Student: A methionine sits on one helix of this target, just ahead of a run of acidic residues. How does the starting nanobody meet it? The target is a fungal HPt domain-containing protein, and numbering runs sequentially along each chain, without an antibody scheme.

Target: MASDDIVDHSIFDQLLEMDEDDEERSFSRDIVLNYFEQAETTFASMDNSLGAKDLPSLSRLGHFLKGSSAALGLTKVKASCEKIQHYGNLKDEHGSGSISEDEALKRIGALLAQTKEEYREAEDYLKKFYASA

Starting nanobody: EVQLVESGGGLVQTGDSLRLSCAASGSTFIPYAMAWFRQAPGKQRELVARVEKDGRIYYADFAKVRFTISRDTAKQTVYLQMSSLRPEDTAVYYCAVVVDFPVYWGQGTQVTVSS

Co-folded model of the target and the binder:
Amino acid sequence: MASDDIVDHSIFDQLLEMDEDDEERSFSRDIVLNYFEQAETTFASMDNSLGAKDLPSLSRLGHFLKGSSAALGLTKVKASCEKIQHYGNLKDEHGSGSISEDEALKRIGALLAQTKEEYREAEDYLKKFYASA
Amino acid sequence: EVQLVESGGGLVQTGDSLRLSCAASGSTFIPYAMAWFRQAPGKQRELVARVEKDGRIYYADFAKVRFTISRDTAKQTVYLQMSSLRPEDTAVYYCAVVVDFPVYWGQGTQVTVSS
């Protein structure tokens, strides 16, 4: 599996510059571990908001995870979170056309499952990266 | 949005000292880390020094003796005191800041050390 499809190294490698002379890579490792914790918490909050049909919260959570995922170069997770953000605002996946509340909830339900799979792929890749370091 | 303003670069002689500063604005919270990098002509950008939120400091081997990083958290400003400058220290020096996840970069300040 090509690593650039999972993590955009033109972005992620900027973080790696911060600890390039540290064989343990403690600085970037801590940042990535903190991201994992935030992502797990965010997914749990999304599950709760979906069960409560709370579209405004889903949009806010999607926006939040999109930003942190973009900053680490997790392209797939970023893209999926952007769609969740749009659906939570009752917009289509491009943010332009309107969709109903029922349709938004349906799409977010399916997309949240996909987003968790994309996150798991990135998590596995990054854990292997730091284990071989 | 974080903005970085670097200053203090210039042309100096071998043996001189310089103090670089970088002020981070646009945020009220303490950055996770502030750092200095340098990029000499034809070389890759390299870390010079980093100061972390908890005060922990890291220096590259070439900087350990001659350079000192310090921070004023109230002003969100990081400094690099460079002493005993050598021609091989000639480079563009960049400020970098990590607020939570993204790395913010300054535009760089030129340091030129002549014989």
């Amino acid at each position: 599996m090509a690593s650039d499809d999972i993590v955009d190294h033109s972005i992620f490698d900027q973080l790696l510059e911060m600890d390039e002379d540290d064989e343990e890579r403690s600085f970037s490792r801590d940042i990535v571990l903190n991201y994992f914790e935030q992502a797990e918490t965010t997914f749990a909050s999304m599950d709760n908001s979906l069960g409560a049909k709370d579209l405004p919260s889903l949009s806010r959570l999607g926006h939040f995870l999109k930003g942190s995922s973009a900053a680490l170069g997790l392209t797939k997770v970023k893209a999926s979170c952007e769609k969740i953000q749009h659906y939570g605002n009752l917009k289509d996946e491009h943010g332009s056309g309107s969709i109903s509340e029922d349709e938004a909830l349906k799409r977010i339900g399916a997309l949240l499952a996909q987003t968790k799979e994309e996150y798991r792929e990135a998590e596995d890749y990054l854990k292997k990266f730091y284990a071989s370091a | 949005e974080v903005q970085l303003v670097e200053s203090g670069g210039g042309l100096v002689q071998t043996g001189d000292s310089l103090r670089l500063s970088c002020a981070a604005s646009g945020s009220t919270f303490i950055p996770y880390a502030m750092a200095w990098f340098r990029q000499a002509p034809g070389k890759q950008r390299e870390l010079v020094a980093r100061v972390e939120k908890d005060g922990r400091i890291y220096y590259a081997d070439f900087a350990k003796v001659r350079f000192t990083i310090s921070r004023d958290t109230a002003k969100q400003t990081v400094y690099l005191q460079m002493s005993s400058l050598r021609p091989e220290d000639t480079a563009v020096y960049y400020c970098a800041v990590v607020v939570d996840f993204p790395v913010y970069w300054g535009q760089g300040t030129q340091v030129t050390v002549s014989s």

Tutor: Every structure and outcome here comes from prediction, and none from a binding measurement. That methionine, M18, lies against the binder's A35, F37, R50 and V98. Nearby, the target's F27 meets CDR1, CDR2 and CDR3, while the binder's F101 rests among the target's I31, Y35, Q38, S68 and L72. Each design is compared with the template, meaning the best design so far.

Student: What happens with Y58H and D100I?

Tutor: The pair is predicted to bind worse. In CDR2, H58 hydrogen-bonds to the target's D21, which the tyrosine only grazed. In CDR3, D100 skimmed the target's I31, whereas I100 leans on S68, and the neighbouring F101 loses I31, Y35 and S68. Disturbing F101 may outweigh the new bond, though the substitutions aren't separated. The template stays.

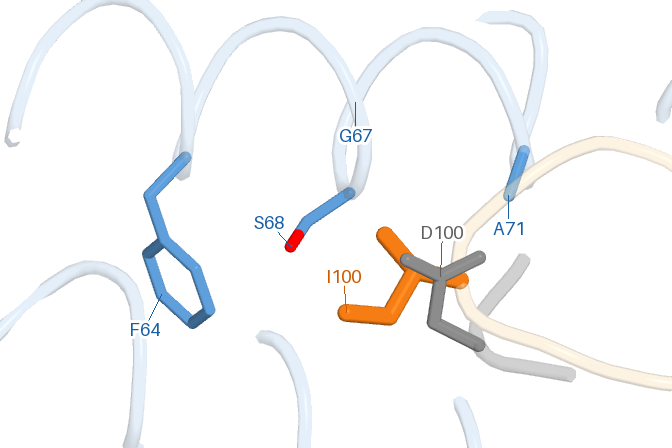
D100I with the old binder laid onto the new pose, showing the old side chain in gray, the new one in orange and the target's F64, G67, S68 and A71 in blue. The close-ups each come from a single predicted structure, whose polar contacts are dashed; some don't hold up in repeat predictions, and the text doesn't count them.

Student: And Y32E with V99I?

Tutor: Computed binding goes up, and this becomes the template. E32 in CDR1 touches the target's F27 and I31, as the tyrosine did. Position 99 in CDR3 has no lasting contact before or after, and the binder's R50 slips off F27. These contacts don't explain the gain, and neither substitution can take the credit alone.

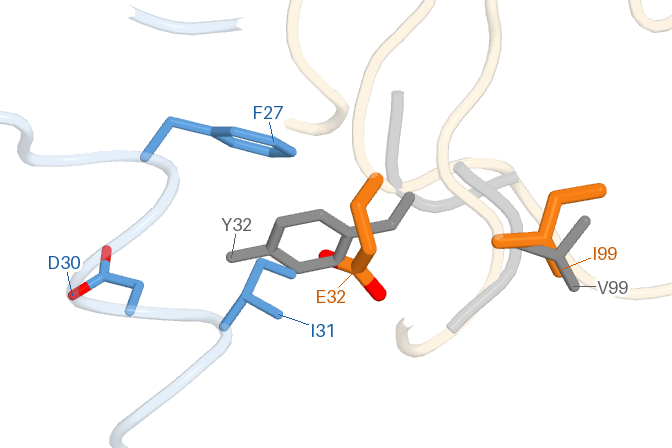
Y32E and V99I, with the target's F27, D30 and I31.

Student: What does P102A do?

Tutor: It is predicted to bind far better, so it is carried forward. Proline at this CDR3 position pressed against the target's A71, and alanine only brushes it. Since direct contact shrinks, I infer that removing the ring relieves crowding or frees the backbone, letting the loop seat its neighbour F101 more comfortably.

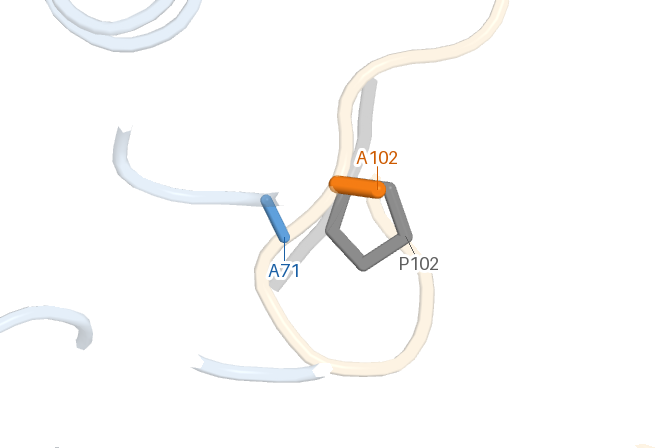
P102A beside the target's A71.

Student: How about Y58R and F101W?

Tutor: That design comes out behind in the prediction. Y58 lay against the target's D21, and R58 forms salt bridges with D21 and D22. W101 keeps the phenylalanine's partners, reaches the target's F64 and hydrogen-bonds to N34. The added contacts don't account for the decline. The larger ring could strain the fit, or fixing a flexible arginine in place could be costly. Neither is kept.

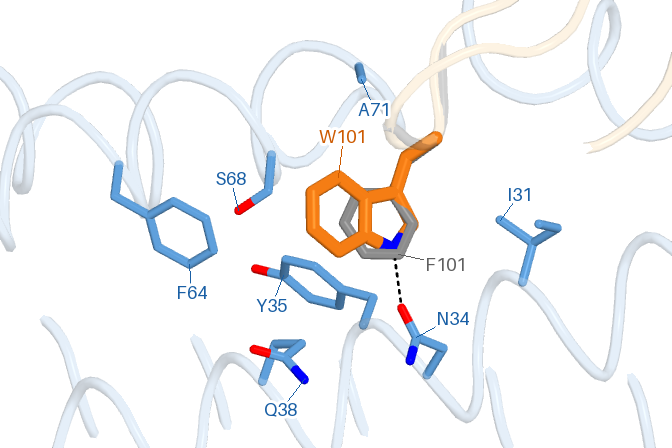
F101W among the target's I31, N34, Y35, Q38, F64, S68 and A71.

Student: What about T28S?

Tutor: Predicted binding is essentially unchanged, and the template stays. Neither threonine nor serine at this CDR1 position holds a contact with the target, so losing a methyl group presumably costs nothing.

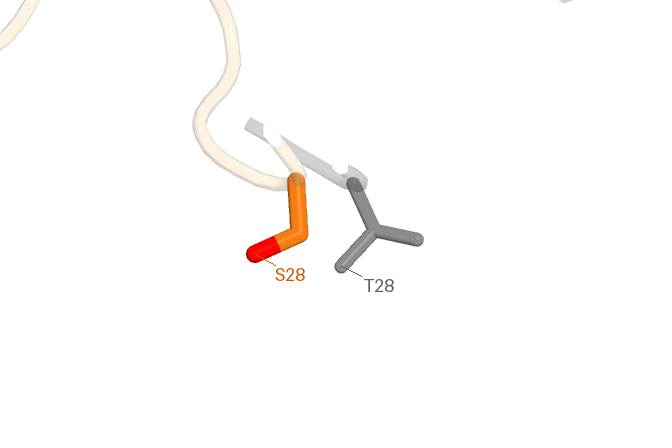
T28S, with no target residue near enough to draw.

Student: And K53R?

Tutor: It is predicted to be tolerated, with no gain, and isn't adopted. This CDR2 position keeps its positive charge, but neither side chain settles on the target, however acidic parts of its surface are.

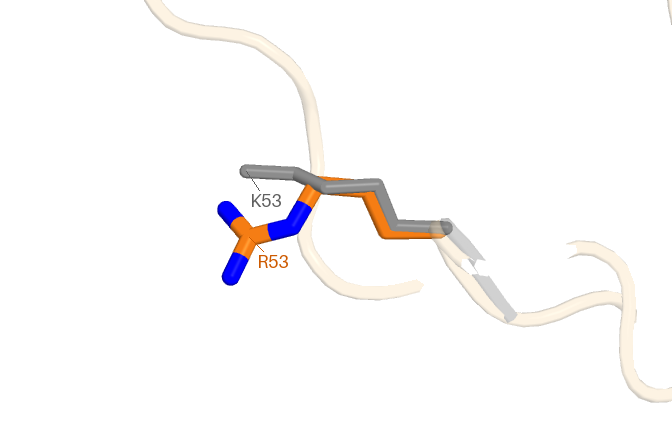
K53R, with no target residue within drawing range.

Student: What comes of R50V?

Tutor: It is predicted to be severely damaging. R50 in CDR2 hydrogen-bonds to the backbone of the target's M18 and lies along M18 and F27. Arginine suits that job, with a long carbon stem for nonpolar neighbours and a tip that donates hydrogen bonds. Valine has neither the reach nor the donor. The model can't place this variant with confidence, so its contacts are unknown, but I infer that R50 is an anchor. It stays.

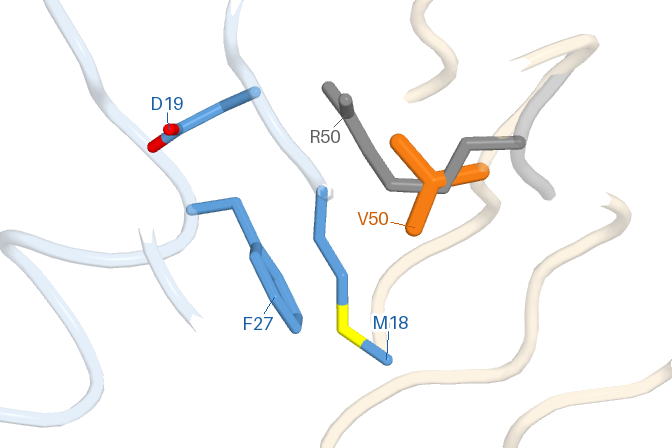
R50V, with the target's M18, D19 and F27.

Student: How do A35T and Y58W fare?

Tutor: Predicted binding is weaker. T35 in CDR1 touches the target's M18 as alanine did, and W58 touches D21 as tyrosine did. Elsewhere, the binder's R56 gains a salt bridge to D30 and V103 reaches M18, but R50 loses its side-on contact with M18 and W105 its hydrogen bond to Q14. The branched threonine may shift how the methionine sits, although the tryptophan could also be responsible. The template is unchanged.

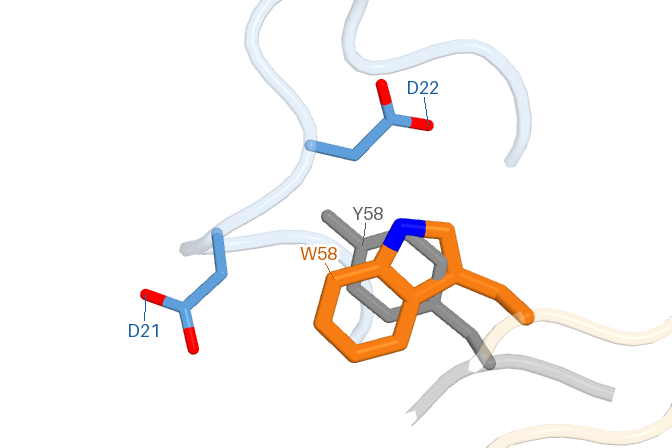
Y58W near the target's D21 and D22.

Student: What about E32F together with Y58H?

Tutor: The design comes out about level in the prediction, so it isn't kept. E32 touched the target's F27 and I31, while F32 touches only I31. H58 stays against D21 and adds a hydrogen bond. The substitutions may offset each other, or both may matter little.

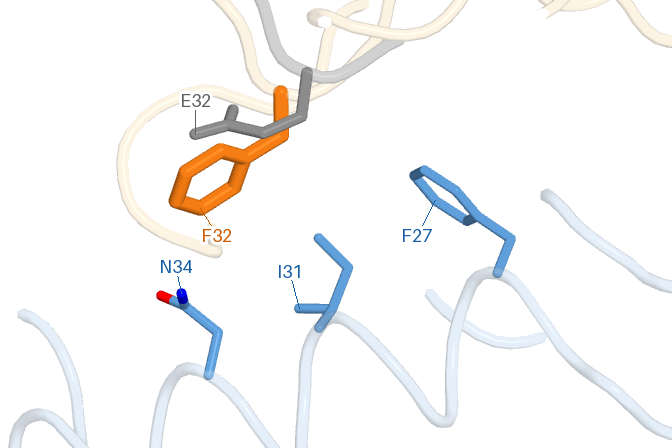
E32F, with the target's F27, I31 and N34.

Student: And E32Y with Y58N?

Tutor: Computed binding goes down, and both are dropped. The restored tyrosine at 32 meets the target's I31 but not F27, and the small N58 hardly reaches D21. F32 missed F27 too, without a net decline, so the thinner contact at 58 is a plausible cause, though not an isolated one.

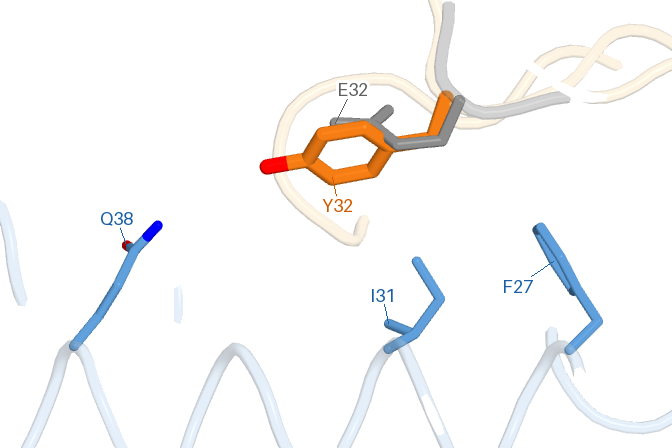
E32Y, with the target's F27, I31 and Q38.

Student: What is the effect of V98Y?

Tutor: It is predicted to bind far worse. V98 in CDR3 fits against the target's M18 and F27. Tyrosine touches both and adds L15, but the surroundings rearrange. The binder's A35 loses M18, the framework residue L47 moves its contact and backbone hydrogen bond from E20 to D21, and R50 gains a salt bridge to D22. The ring seems too large for this space, pushing the target's acidic loop out of register. Valine stays.

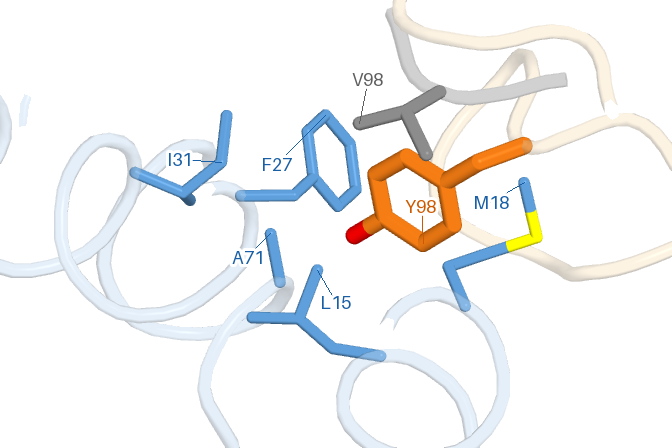
V98Y among the target's L15, M18, F27, I31 and A71.

Student: How does Y58K with A102F turn out?

Tutor: It comes out far behind in the prediction and is set aside. K58 lies against the target's D21, like the tyrosine, with no salt bridge. Where A102 brushed the target's A71, F102 presses on A70 and A71, and the binder's F101 loses L72. Bulk at 102 may prop the loop away from the helix. That would fit alanine's advantage over proline, although the lysine may contribute.

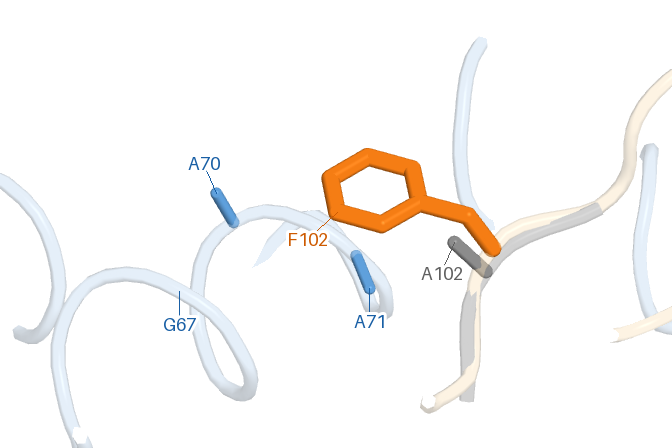
A102F beside the target's G67, A70 and A71.

Student: What about Y58H and D100Q?

Tutor: Predicted binding is stronger, and this is the new template. H58 again adds a hydrogen bond to the target's D21. Q100 only skims A71, as the aspartate did, and the binder's E32 lets go of F27. Histidine's bond may help, as may removing a negative charge near an acidic target. H58 has now appeared in designs that rank worse, level and better, so its partner substitution evidently matters.

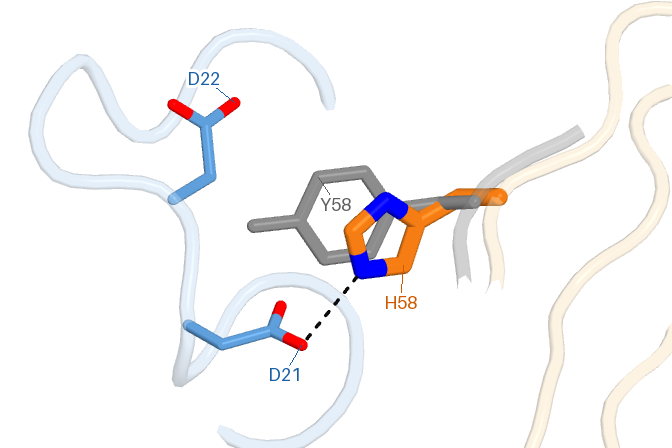
Y58H near the target's D21 and D22.

Student: And T28G with K53R?

Tutor: The pair is predicted to be neutral, and the template stands. Neither position engages the target steadily, before or after, which agrees with the earlier single substitutions there.

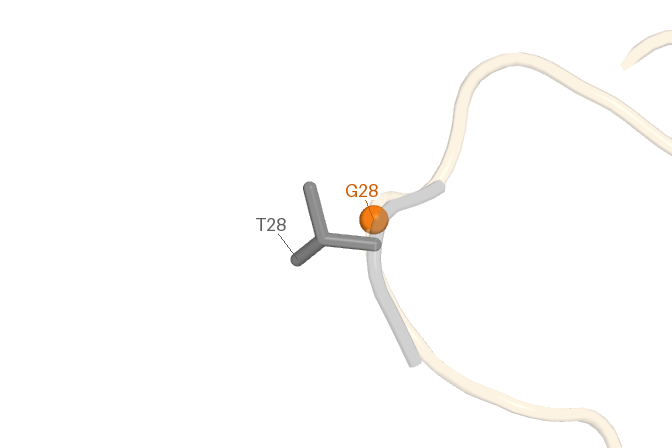
T28G, with no target residue close enough to show.

Student: What do F101Y and V103F do?

Tutor: Together they are predicted to be damaging. Y101 keeps the phenylalanine's contacts and adds hydrogen bonds to the target's N34 and Q38. V103, also in CDR3, touched Q14 and L15, while F103 trades L15 for M18, and the binder's A102 comes off A71. The larger side chains may displace the loop, and the new hydrogen bonds may merely replace bonds to water. We can't tell which substitution costs more, and neither is kept.

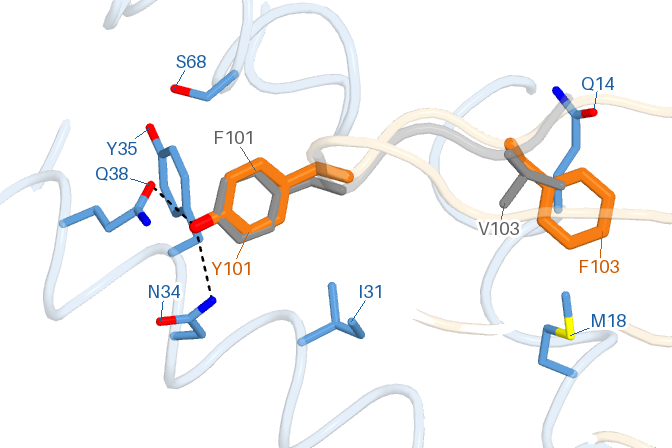
F101Y and V103F, with the target's Q14, M18, I31, N34, Y35, Q38 and S68.

Student: Which design is best overall?

Tutor: The one carrying Y32E, Y58H, V99I, D100Q and P102A. It is predicted to bind far better than the start, and its modelled interface is confident.

Final nanobody: EVQLVESGGGLVQTGDSLRLSCAASGSTFIPEAMAWFRQAPGKQRELVARVEKDGRIHYADFAKVRFTISRDTAKQTVYLQMSSLRPEDTAVYYCAVVIQFAVYWGQGTQVTVSS

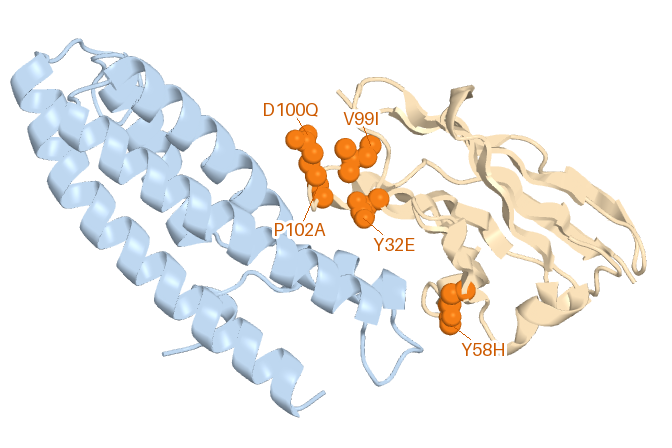
The whole final complex, with the target in pale blue, the binder in pale orange and the side chains that differ from the start as orange spheres.

Student: So what does this target want from a binder?

Tutor: The predictions favor a close fit around the target's M18 and F27: arginine at binder position 50 to reach the M18 backbone, compact valine at 98 and, less certainly, alanine at 35. In the framework, F37 flanks M18, R45 pairs with E17, L47 holds E20 and W105 bonds to Q14, though none of these was varied.

In CDR3, they favor phenylalanine at 101, among the target's I31, N34, Y35, Q38, S68 and L72, followed by a small alanine at 102, the clearest single gain. Valine at 103 covers Q14 and L15. Histidine at 58 offers D21 a hydrogen bond and does best alongside glutamine at 100. Glutamate at 32 and isoleucine at 99 are supported only as a pair, while 28 and 53 are indifferent to the substitutions tried.

What the predictions disfavor is trading R50 for a short nonpolar residue, or adding bulk at 98. Larger rings at 101, 102 and 103 also appear only in designs that fall behind, though always with a second substitution. Extra salt bridges and hydrogen bonds don't reliably raise predicted binding, so preserving the fit around M18 and the binder's F101 comes first.